# Side-chain swaps in a minibinder against a ferric uptake regulation protein

The target was a ferric uptake regulation protein from Odoribacteraceae, or possibly one domain of it: MPNEMEKVKTVKDIFTAYMQEKGLRKTSERYAILEEIYIHPGHFNVESLFEAMLRKNYRVSLATVYNTLQLLLDCNLIVKHRFENNMSLFEPTYDITPHEHLVCLHCGKVEELTDIHIDEAIESVKDKCGFSVHHHLLYIYGLCKECQKSH

The starting design was a 90-residue minibinder: GNTVAVRPNLDPNDVDIIVDGRTATVSRGDLRRFLAFYDRRKREAGPSVADDDFRASLQWVLKLNGIHVPIDPDLDVDRGVRLSREVLAQ

Predicted starting complex, target first:
């Protein structure tokens, strides 16, 4: 709870600084979109994000959601998943619990695994390269159980 | 306005959306989800808003594919929806 409140405050500060730098309006809609993304961390598509905001009675147009997502991409507060021809999956970047993405090459299903033990590999990168790690994304490609049954 | 075509891709899981001669490839699942979203918007917010939402979504899909063709505000959404449904029925 306190860590989530601190995280939301910090990402709002980052976004504010970016919008100020670019001379952009700091509208309540832009902050509401950012907050919605970070309150429910994990990957999301635009339609589900937009409909979730409508259910909370936010008066936001789909165009505003798209424009805000572009700003969030530009300031690295979200990333687009690197799937082939996937137009729909995004994920917050700041201080998220690491997780892995299992991508089925046949049906395109994406599953998330948490608690994969790669902490030692990440520490090795820090030690070996002197690299300050912000976040990581791991994609594991293969066949899901269902698609293995069909050869 | 824009010319729009929707065609099967060589990959059976994919569909090509062609706007003014530029091609964006999407999965059949994504296209199906978009049409379901359009139908919900049409019922909940009316056809004019749903058509605007469709055009905004098409513009976004093009942008994600590095295609910077502007979508005309009078793009024929009914035709685009029909073409999309026809391809998905194949």

The site on the target combined a helical surface, including Glu47, Phe50, Glu51, Leu62, Tyr66 and Gln70, with a strand region running from Lys80 to Phe90. The binder faced it mainly with its first two helices.

None of these binders was made or assayed; all structures and binding effects were computed. In each round, a script applied one or more swaps to the template, meaning the best design so far.

## Round 1: Asn9Ser/Lys63Ile/Leu64Gln/Gly80Ala

Spread over a loop and the second and third helices, these swaps were predicted to strengthen binding, and the variant became the template. Leu64 had only grazed the target's Lys80 and Met87, whereas Gln64 hydrogen-bonded to its Gln70, a natural pairing of amides. Ile63 kept little of the packing that Lys63 had made against Gln70, and positions 9 and 80 had no lasting contact before or after. The hydrogen bond was a plausible source of the gain, but this round could not separate the swaps.

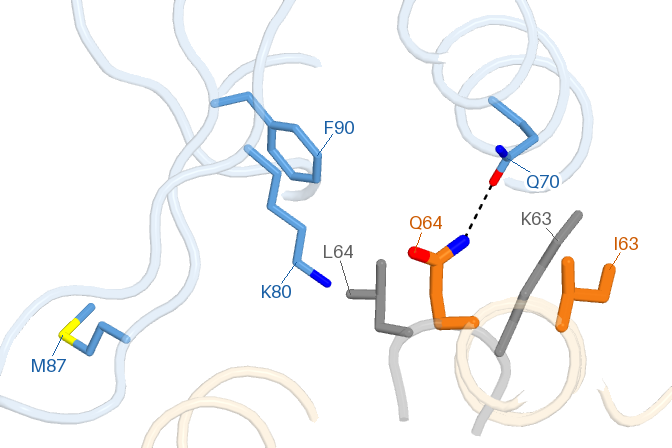
Leu64Gln and Lys63Ile near the target's Gln70, Lys80, Met87 and Phe90, with old side chains in gray, new ones in orange and target residues in blue. Only one of the repeated predictions is pictured each time, with dashes for its possible hydrogen bonds; some don't hold up in repeat predictions, and the text doesn't count them.

## Round 2: Arg41Tyr

Arg41Tyr, in the first helix, was predicted to weaken binding greatly. Arg41 had lain against the target's Phe50, but the variant could not be placed on the target with confidence. A flexible, charged chain may have suited that aromatic surface better than a rigid ring did. The template stood.

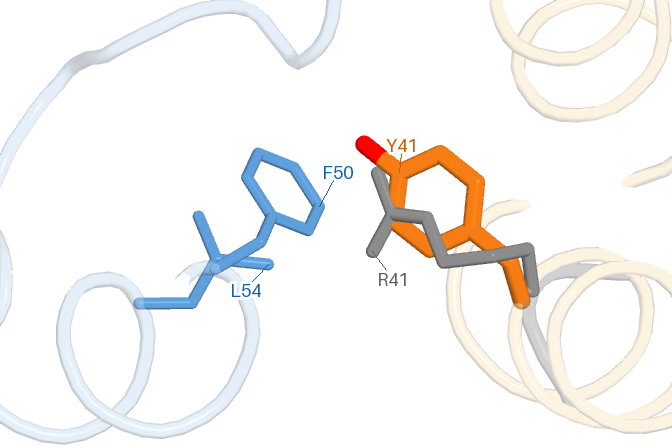
Arg41Tyr laid onto the template's pose, beside the target's Phe50 and Leu54.

## Round 3: Phe37Arg

The Phe37Arg variant was expected to bind more weakly than the template and was dropped. From the first helix, Phe37 had packed against the target's Glu47, Phe50, Glu51 and Leu62. Arg37 kept that packing except at Glu51, formed a salt bridge with Glu47 and hydrogen-bonded to the target's Tyr66.

The binder's Arg40 also paired with Glu47, but its Arg33 lost that partner, and its Asp30 lost a hydrogen bond to the backbone of the target's Ser88. The new polar contacts apparently did not repay the loss of the ring and the disturbance nearby.

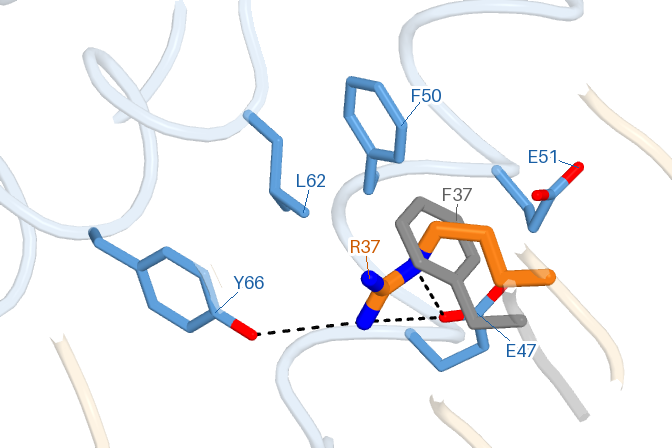
Phe37Arg among the target's Glu47, Phe50, Glu51, Leu62 and Tyr66.

## Round 4: Gln64Leu

In the second helix, Gln64Leu was predicted to weaken binding, so glutamine stayed. Leucine packed against the target's Met87 but could not hydrogen-bond to its Gln70. By reversing one swap from round 1, this variant showed that Gln64 contributed to the modelled binding, probably through that bond.

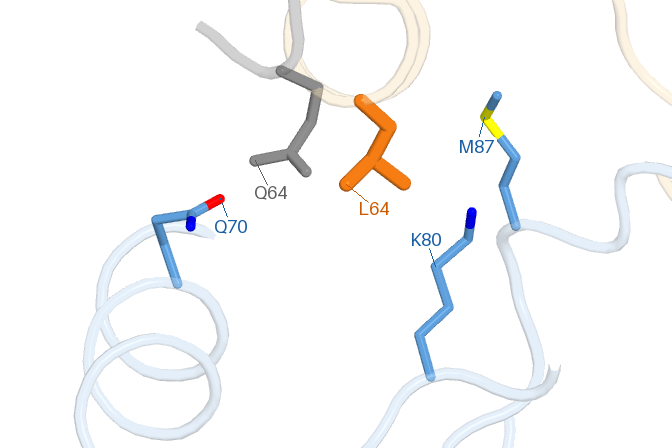
Gln64Leu near the target's Gln70, Lys80 and Met87.

## Round 5: Phe37Tyr

Phe37Tyr lowered the predicted binding and was not kept. Tyrosine still packed against the target's Glu47, Phe50 and Glu51, and it added a hydrogen bond to Glu51, but contact with Leu62 disappeared. As with arginine, a new polar bond came with less complete packing, suggesting that the position preferred a wholly nonpolar ring.

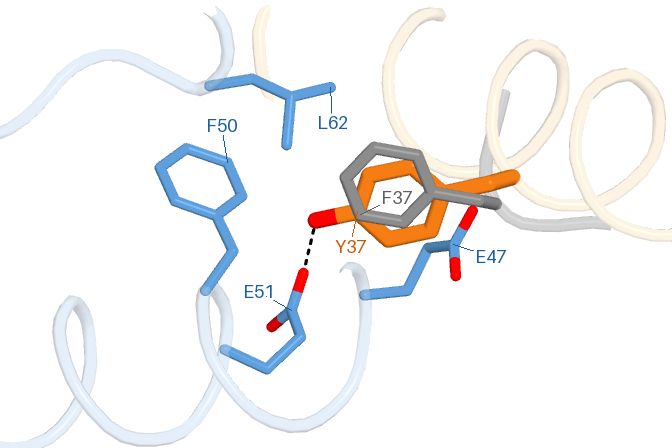
Phe37Tyr with the target's Glu47, Phe50, Glu51 and Leu62.

## Round 6: Asp30Ser/Phe34Asn/Asp53Pro/Gln64Asp

This variant was expected to bind far more weakly than the template and was discarded. No reliable pose emerged. In the template, Asp30 had hydrogen-bonded to the target's Ser88 and Gln64 to its Gln70, while Phe34 and Asp53 had packed against its Glu47 and Leu62, respectively. The swaps altered both interface helices at once, so none could be singled out.

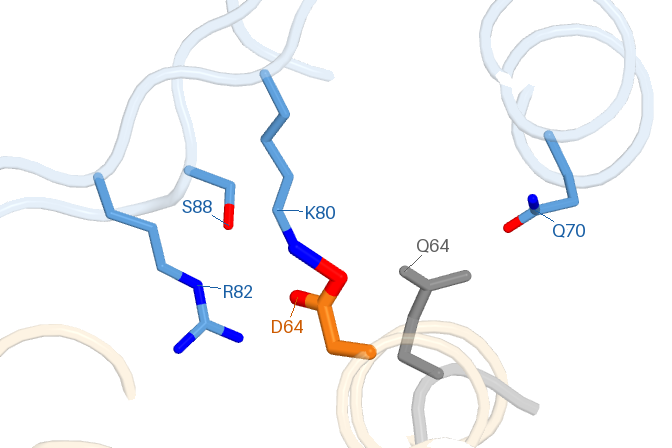
Gln64Asp with the target's Gln70, Lys80, Arg82 and Ser88.

## Round 7: Asn13Tyr/Arg33His/Ala56Ile/Trp60Leu

Placed in a loop and both interface helices, these swaps were predicted to weaken binding sharply, and the template stood. The binder shifted on the target. Trp60 had covered the target's Tyr66, Gln70 and Phe90, whereas the smaller Leu60 met Leu62 and Tyr66. Ile56 kept only Leu62 from the patch that alanine had touched.

His33 lost the salt bridge to the target's Glu47 and merely brushed its Cys107, while the previously uninvolved position 13 packed its new tyrosine against the target's Leu105 and His106. The binder's Gln64 reached Tyr66, but its Ser27 and Ser57 lost hydrogen bonds to the target's Asn86 and Tyr66. The new contacts seemed a poor substitute for the original fit.

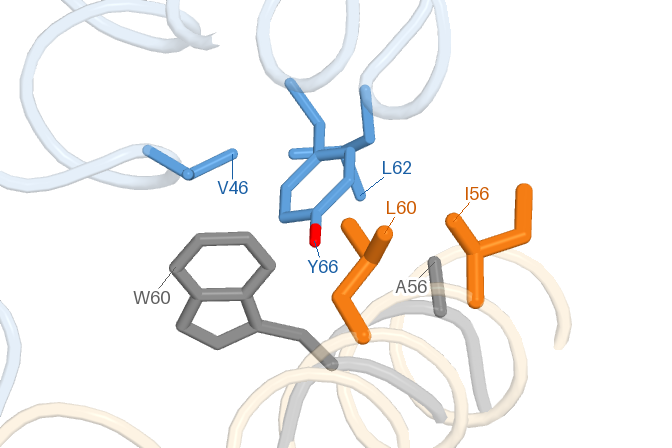
Trp60Leu and Ala56Ile near the target's Val46, Leu62 and Tyr66, with the old binder laid onto the new pose.

## Round 8: Asp30Tyr

Asp30Tyr, in the first helix, caused a large fall in predicted binding and was dropped. Aspartate had hydrogen-bonded to both the backbone and side chain of the target's Ser88, a task suited to a compact carboxylate. Tyrosine packed against the target's Met87 instead. The binder's Ser27 also lost its bond to the target's Asn86 backbone, and its Trp60 lost contact with Gln70, so the effect appeared to spread across the interface.

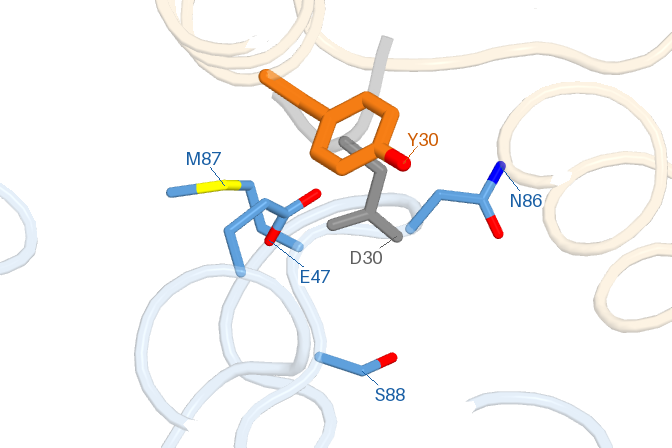
Asp30Tyr beside the target's Glu47, Asn86, Met87 and Ser88.

## Round 9: Ser57Asn

The Ser57Asn variant was expected to bind more strongly than the template and took its place. At this position in the second helix, both serine and asparagine packed against the target's Tyr66 and hydrogen-bonded to it. The longer amide may have offered better geometry, but the contacts alone did not explain the gain.

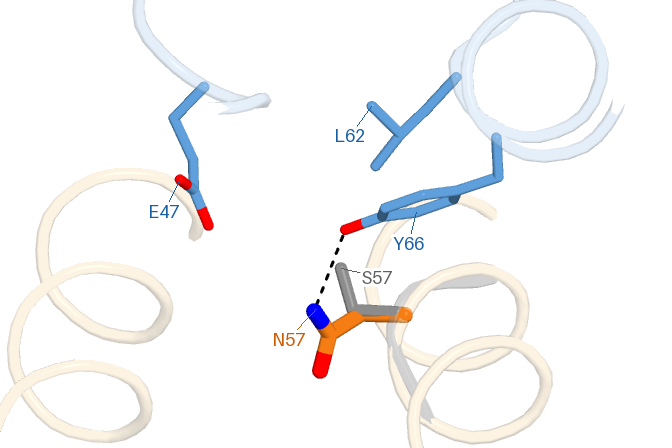
Ser57Asn near the target's Glu47, Leu62 and Tyr66.

## Round 10: Ser27Trp/Arg28Leu/Phe37His/Arg41Lys

Lying in the third strand and first helix, these swaps were predicted to weaken binding greatly and were not kept. The variant had no dependable placement. Ser27 had hydrogen-bonded to the backbone of the target's Asn86, which Arg28 had only skimmed, while Phe37 and Arg41 had shared the target's Phe50. Crowding by tryptophan and a more polar ring at position 37 were both possible causes.

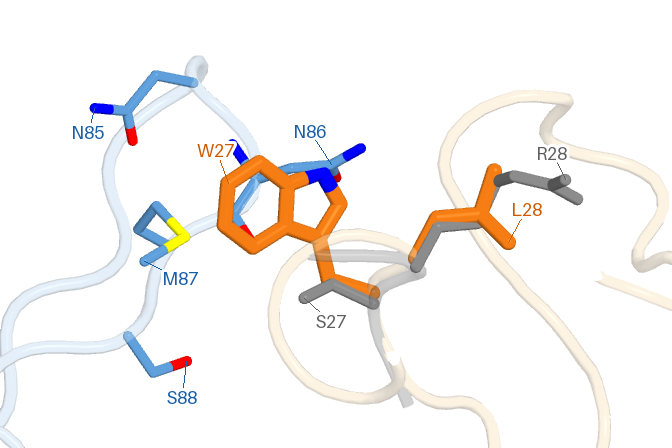
Ser27Trp and Arg28Leu laid onto the template's pose, beside the target's Asn85, Asn86, Met87 and Ser88.

## Round 11: Asp14Glu/Ser27Asp/Gly29Arg/Phe34Met

This combination steeply reduced predicted binding, and the template stood. Again the pose was uncertain. Asp14, in the second strand, and Gly29, in the first helix, had lightly touched the target's Asn86, close to the bond made by Ser27; Phe34 had rested on the target's Glu47. Added bulk and charge around Asn86 may have interfered, though no swap was isolated.

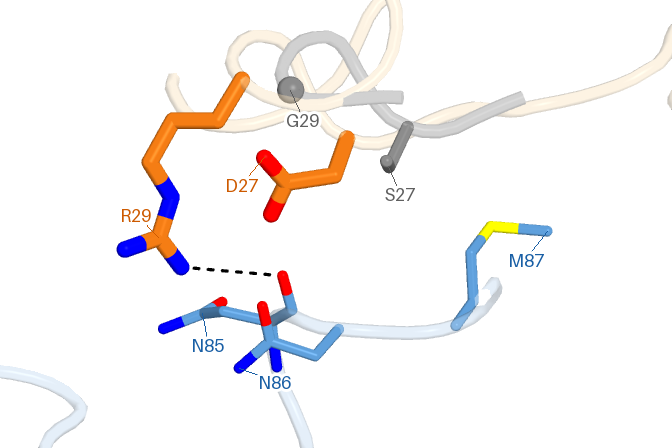
Ser27Asp and Gly29Arg near the target's Asn85, Asn86 and Met87.

## Round 12: Arg28Lys/Phe34Leu/Phe37Tyr/Ile63Val

This variant was expected to bind much more weakly than the template and was set aside. Although each swap was chemically conservative, no convincing complex resulted. Arg28 and Ile63 had made marginal contacts, whereas Phe34 and Phe37 had both packed against the target's Glu47. Phe37Tyr alone had cost less on the earlier template, which suggested that the accompanying swaps added to the damage.

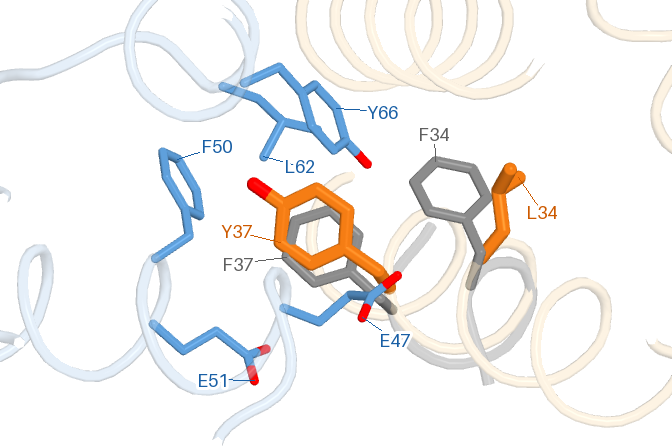
Phe37Tyr and Phe34Leu laid onto the template's pose, with the target's Glu47, Phe50, Glu51, Leu62 and Tyr66.

## Round 13: Leu10Pro

In a binder loop, Leu10Pro was predicted to weaken binding severely and was dropped. Neither residue made steady contact with the target. Elsewhere, the binder's Arg33 and Ala56 gained packing against the target's Glu47 and Leu62, so the contacts did not account for the loss. Proline restricts the backbone and may have disturbed the binder's own fold.

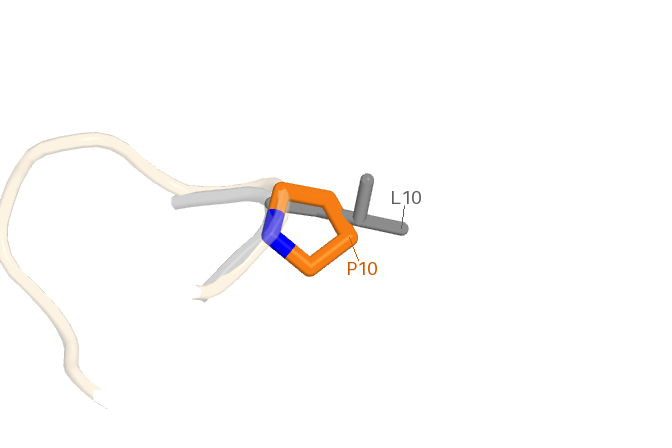
Leu10Pro, with no target residue close enough to be drawn.

## Round 14: Ala56Met

Ala56Met, in the second helix, greatly weakened the modelled binding, so alanine stayed. Methionine kept alanine's contacts with the target's Ala63 and Tyr66 and added Leu62. The binder's Asn57 gained a hydrogen bond to the target's Glu47, but packing was lost between Asn57 and Tyr66, Phe37 and Leu62, and Asp30 and Ser88. The longer side chain probably acted as a wedge where only a small one fitted.

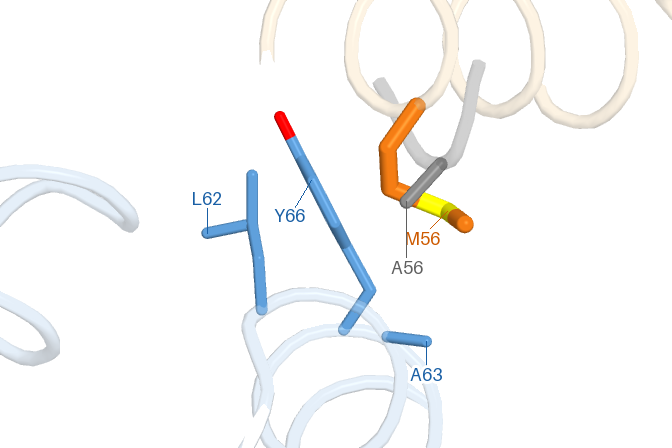
Ala56Met against the target's Leu62, Ala63 and Tyr66.

## Round 15: Trp60His

The Trp60His variant was expected to bind far more weakly than the template and was discarded. From the second helix, tryptophan had spanned the target's Tyr66, Gln70 and Phe90, while the variant gave no trustworthy pose. Histidine, like leucine in round 7, was probably too small to cover this largely aromatic surface.

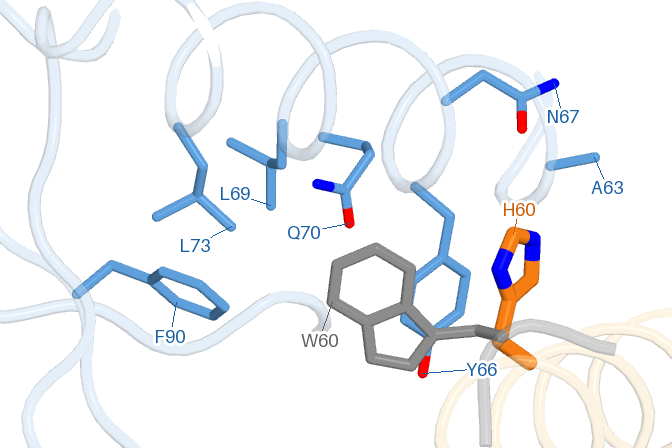
Trp60His amid the target's Tyr66, Leu69, Gln70, Leu73 and Phe90.

## Round 16: Ser27Asp/Arg28Met/Arg41Lys/Ala56Val

Distributed over the third strand and both interface helices, these swaps were predicted to weaken binding sharply, and the template stood. The binder's position could not be established. The replaced residues had met the target at Asn86 (Ser27 and, faintly, Arg28), Phe50 (Arg41), and Ala63 and Tyr66 (Ala56). The result was consistent with limited room at position 56, without isolating that cause.

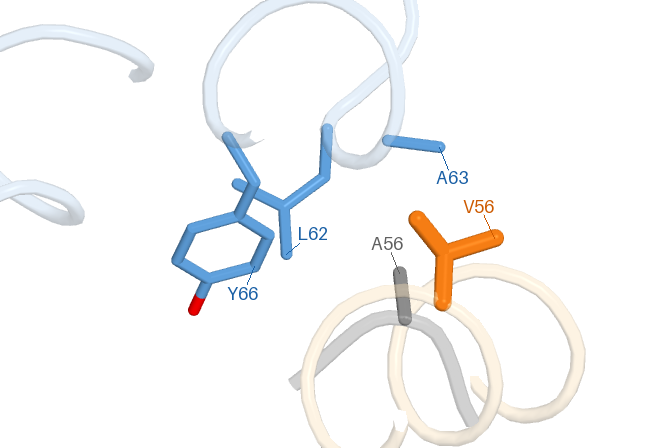
Ala56Val laid onto the template's pose, near the target's Leu62, Ala63 and Tyr66.

## Round 17: Asp30Thr

Asp30Thr produced a large drop in predicted binding and was not kept. Aspartate had packed against and hydrogen-bonded to the target's Ser88, whereas the threonine variant could not be reliably positioned. Together with the tyrosine result, this suggested that a hydroxyl could not stand in for the carboxylate.

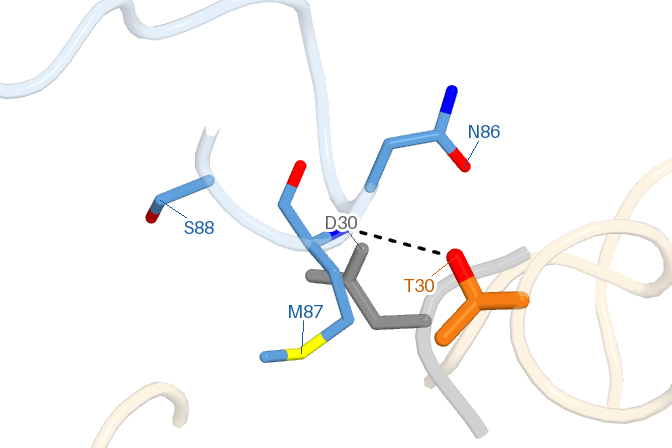
Asp30Thr beside the target's Asn86, Met87 and Ser88.

## Round 18: Val26Gln

The Val26Gln variant was expected to bind more strongly than the template and replaced it. Neither residue at this position in the third strand touched the target consistently. However, the binder's Arg33 gained a hydrogen bond to the backbone of the target's Ser88, while its Phe34 lost contact with the target's Glu47. The benefit was presumably indirect, and its mechanism remained unclear.

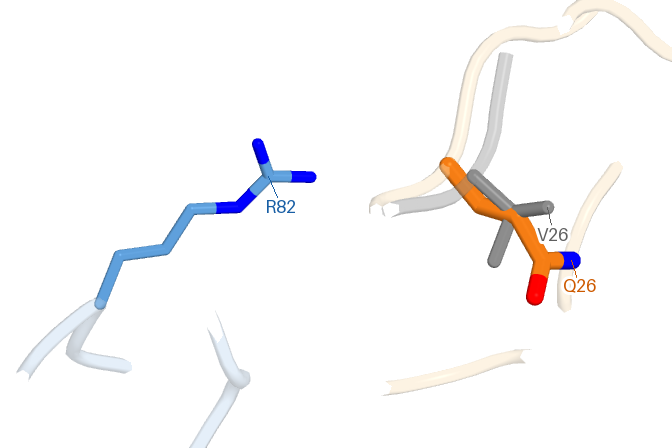
Val26Gln with the target's Arg82.

## The resulting design

The best design carried Asn9Ser/Val26Gln/Ser57Asn/Lys63Ile/Leu64Gln/Gly80Ala. Its interface was modelled with confidence, and it was predicted to bind far more strongly than the starting design.

Its sequence was: GNTVAVRPSLDPNDVDIIVDGRTATQSRGDLRRFLAFYDRRKREAGPSVADDDFRANLQWVLIQNGIHVPIDPDLDVDRAVRLSREVLAQ

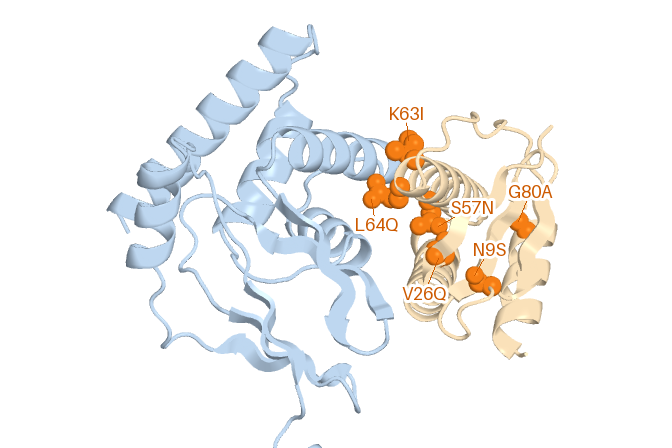
The final complex, with the target in pale blue, the binder in pale orange and side chains that differ from the start as orange spheres.

## What the target wants from a binder

On the target's helical surface, the predictions favored a nonpolar ring at binder position 37, against Phe50 and Leu62, and a broad tryptophan at 60, over Tyr66, Leu69, Gln70 and Phe90. They favored a small alanine at 56, arginine at 41 against the target's Phe50, and amides at 57 and 64 to hydrogen-bond with its Tyr66 and Gln70.

At the target's strand region, they favored aspartate at binder position 30 to engage Ser88. The final model also used the binder's Ser27 to bond to the Asn86 backbone, and its Asp14, Arg33 and Arg40 to form salt bridges with the target's Arg82, Glu47 and Glu51, though these were never swapped alone. Away from direct contact, glutamine was preferred to valine at 26.

The predictions argued against polar replacements at binder position 37, bulk at 56, a smaller residue at 60, tyrosine at 41, loss of the carboxylate at 30 and proline at 10. They favored a new contact mainly when the surrounding packing and hydrogen bonds survived it.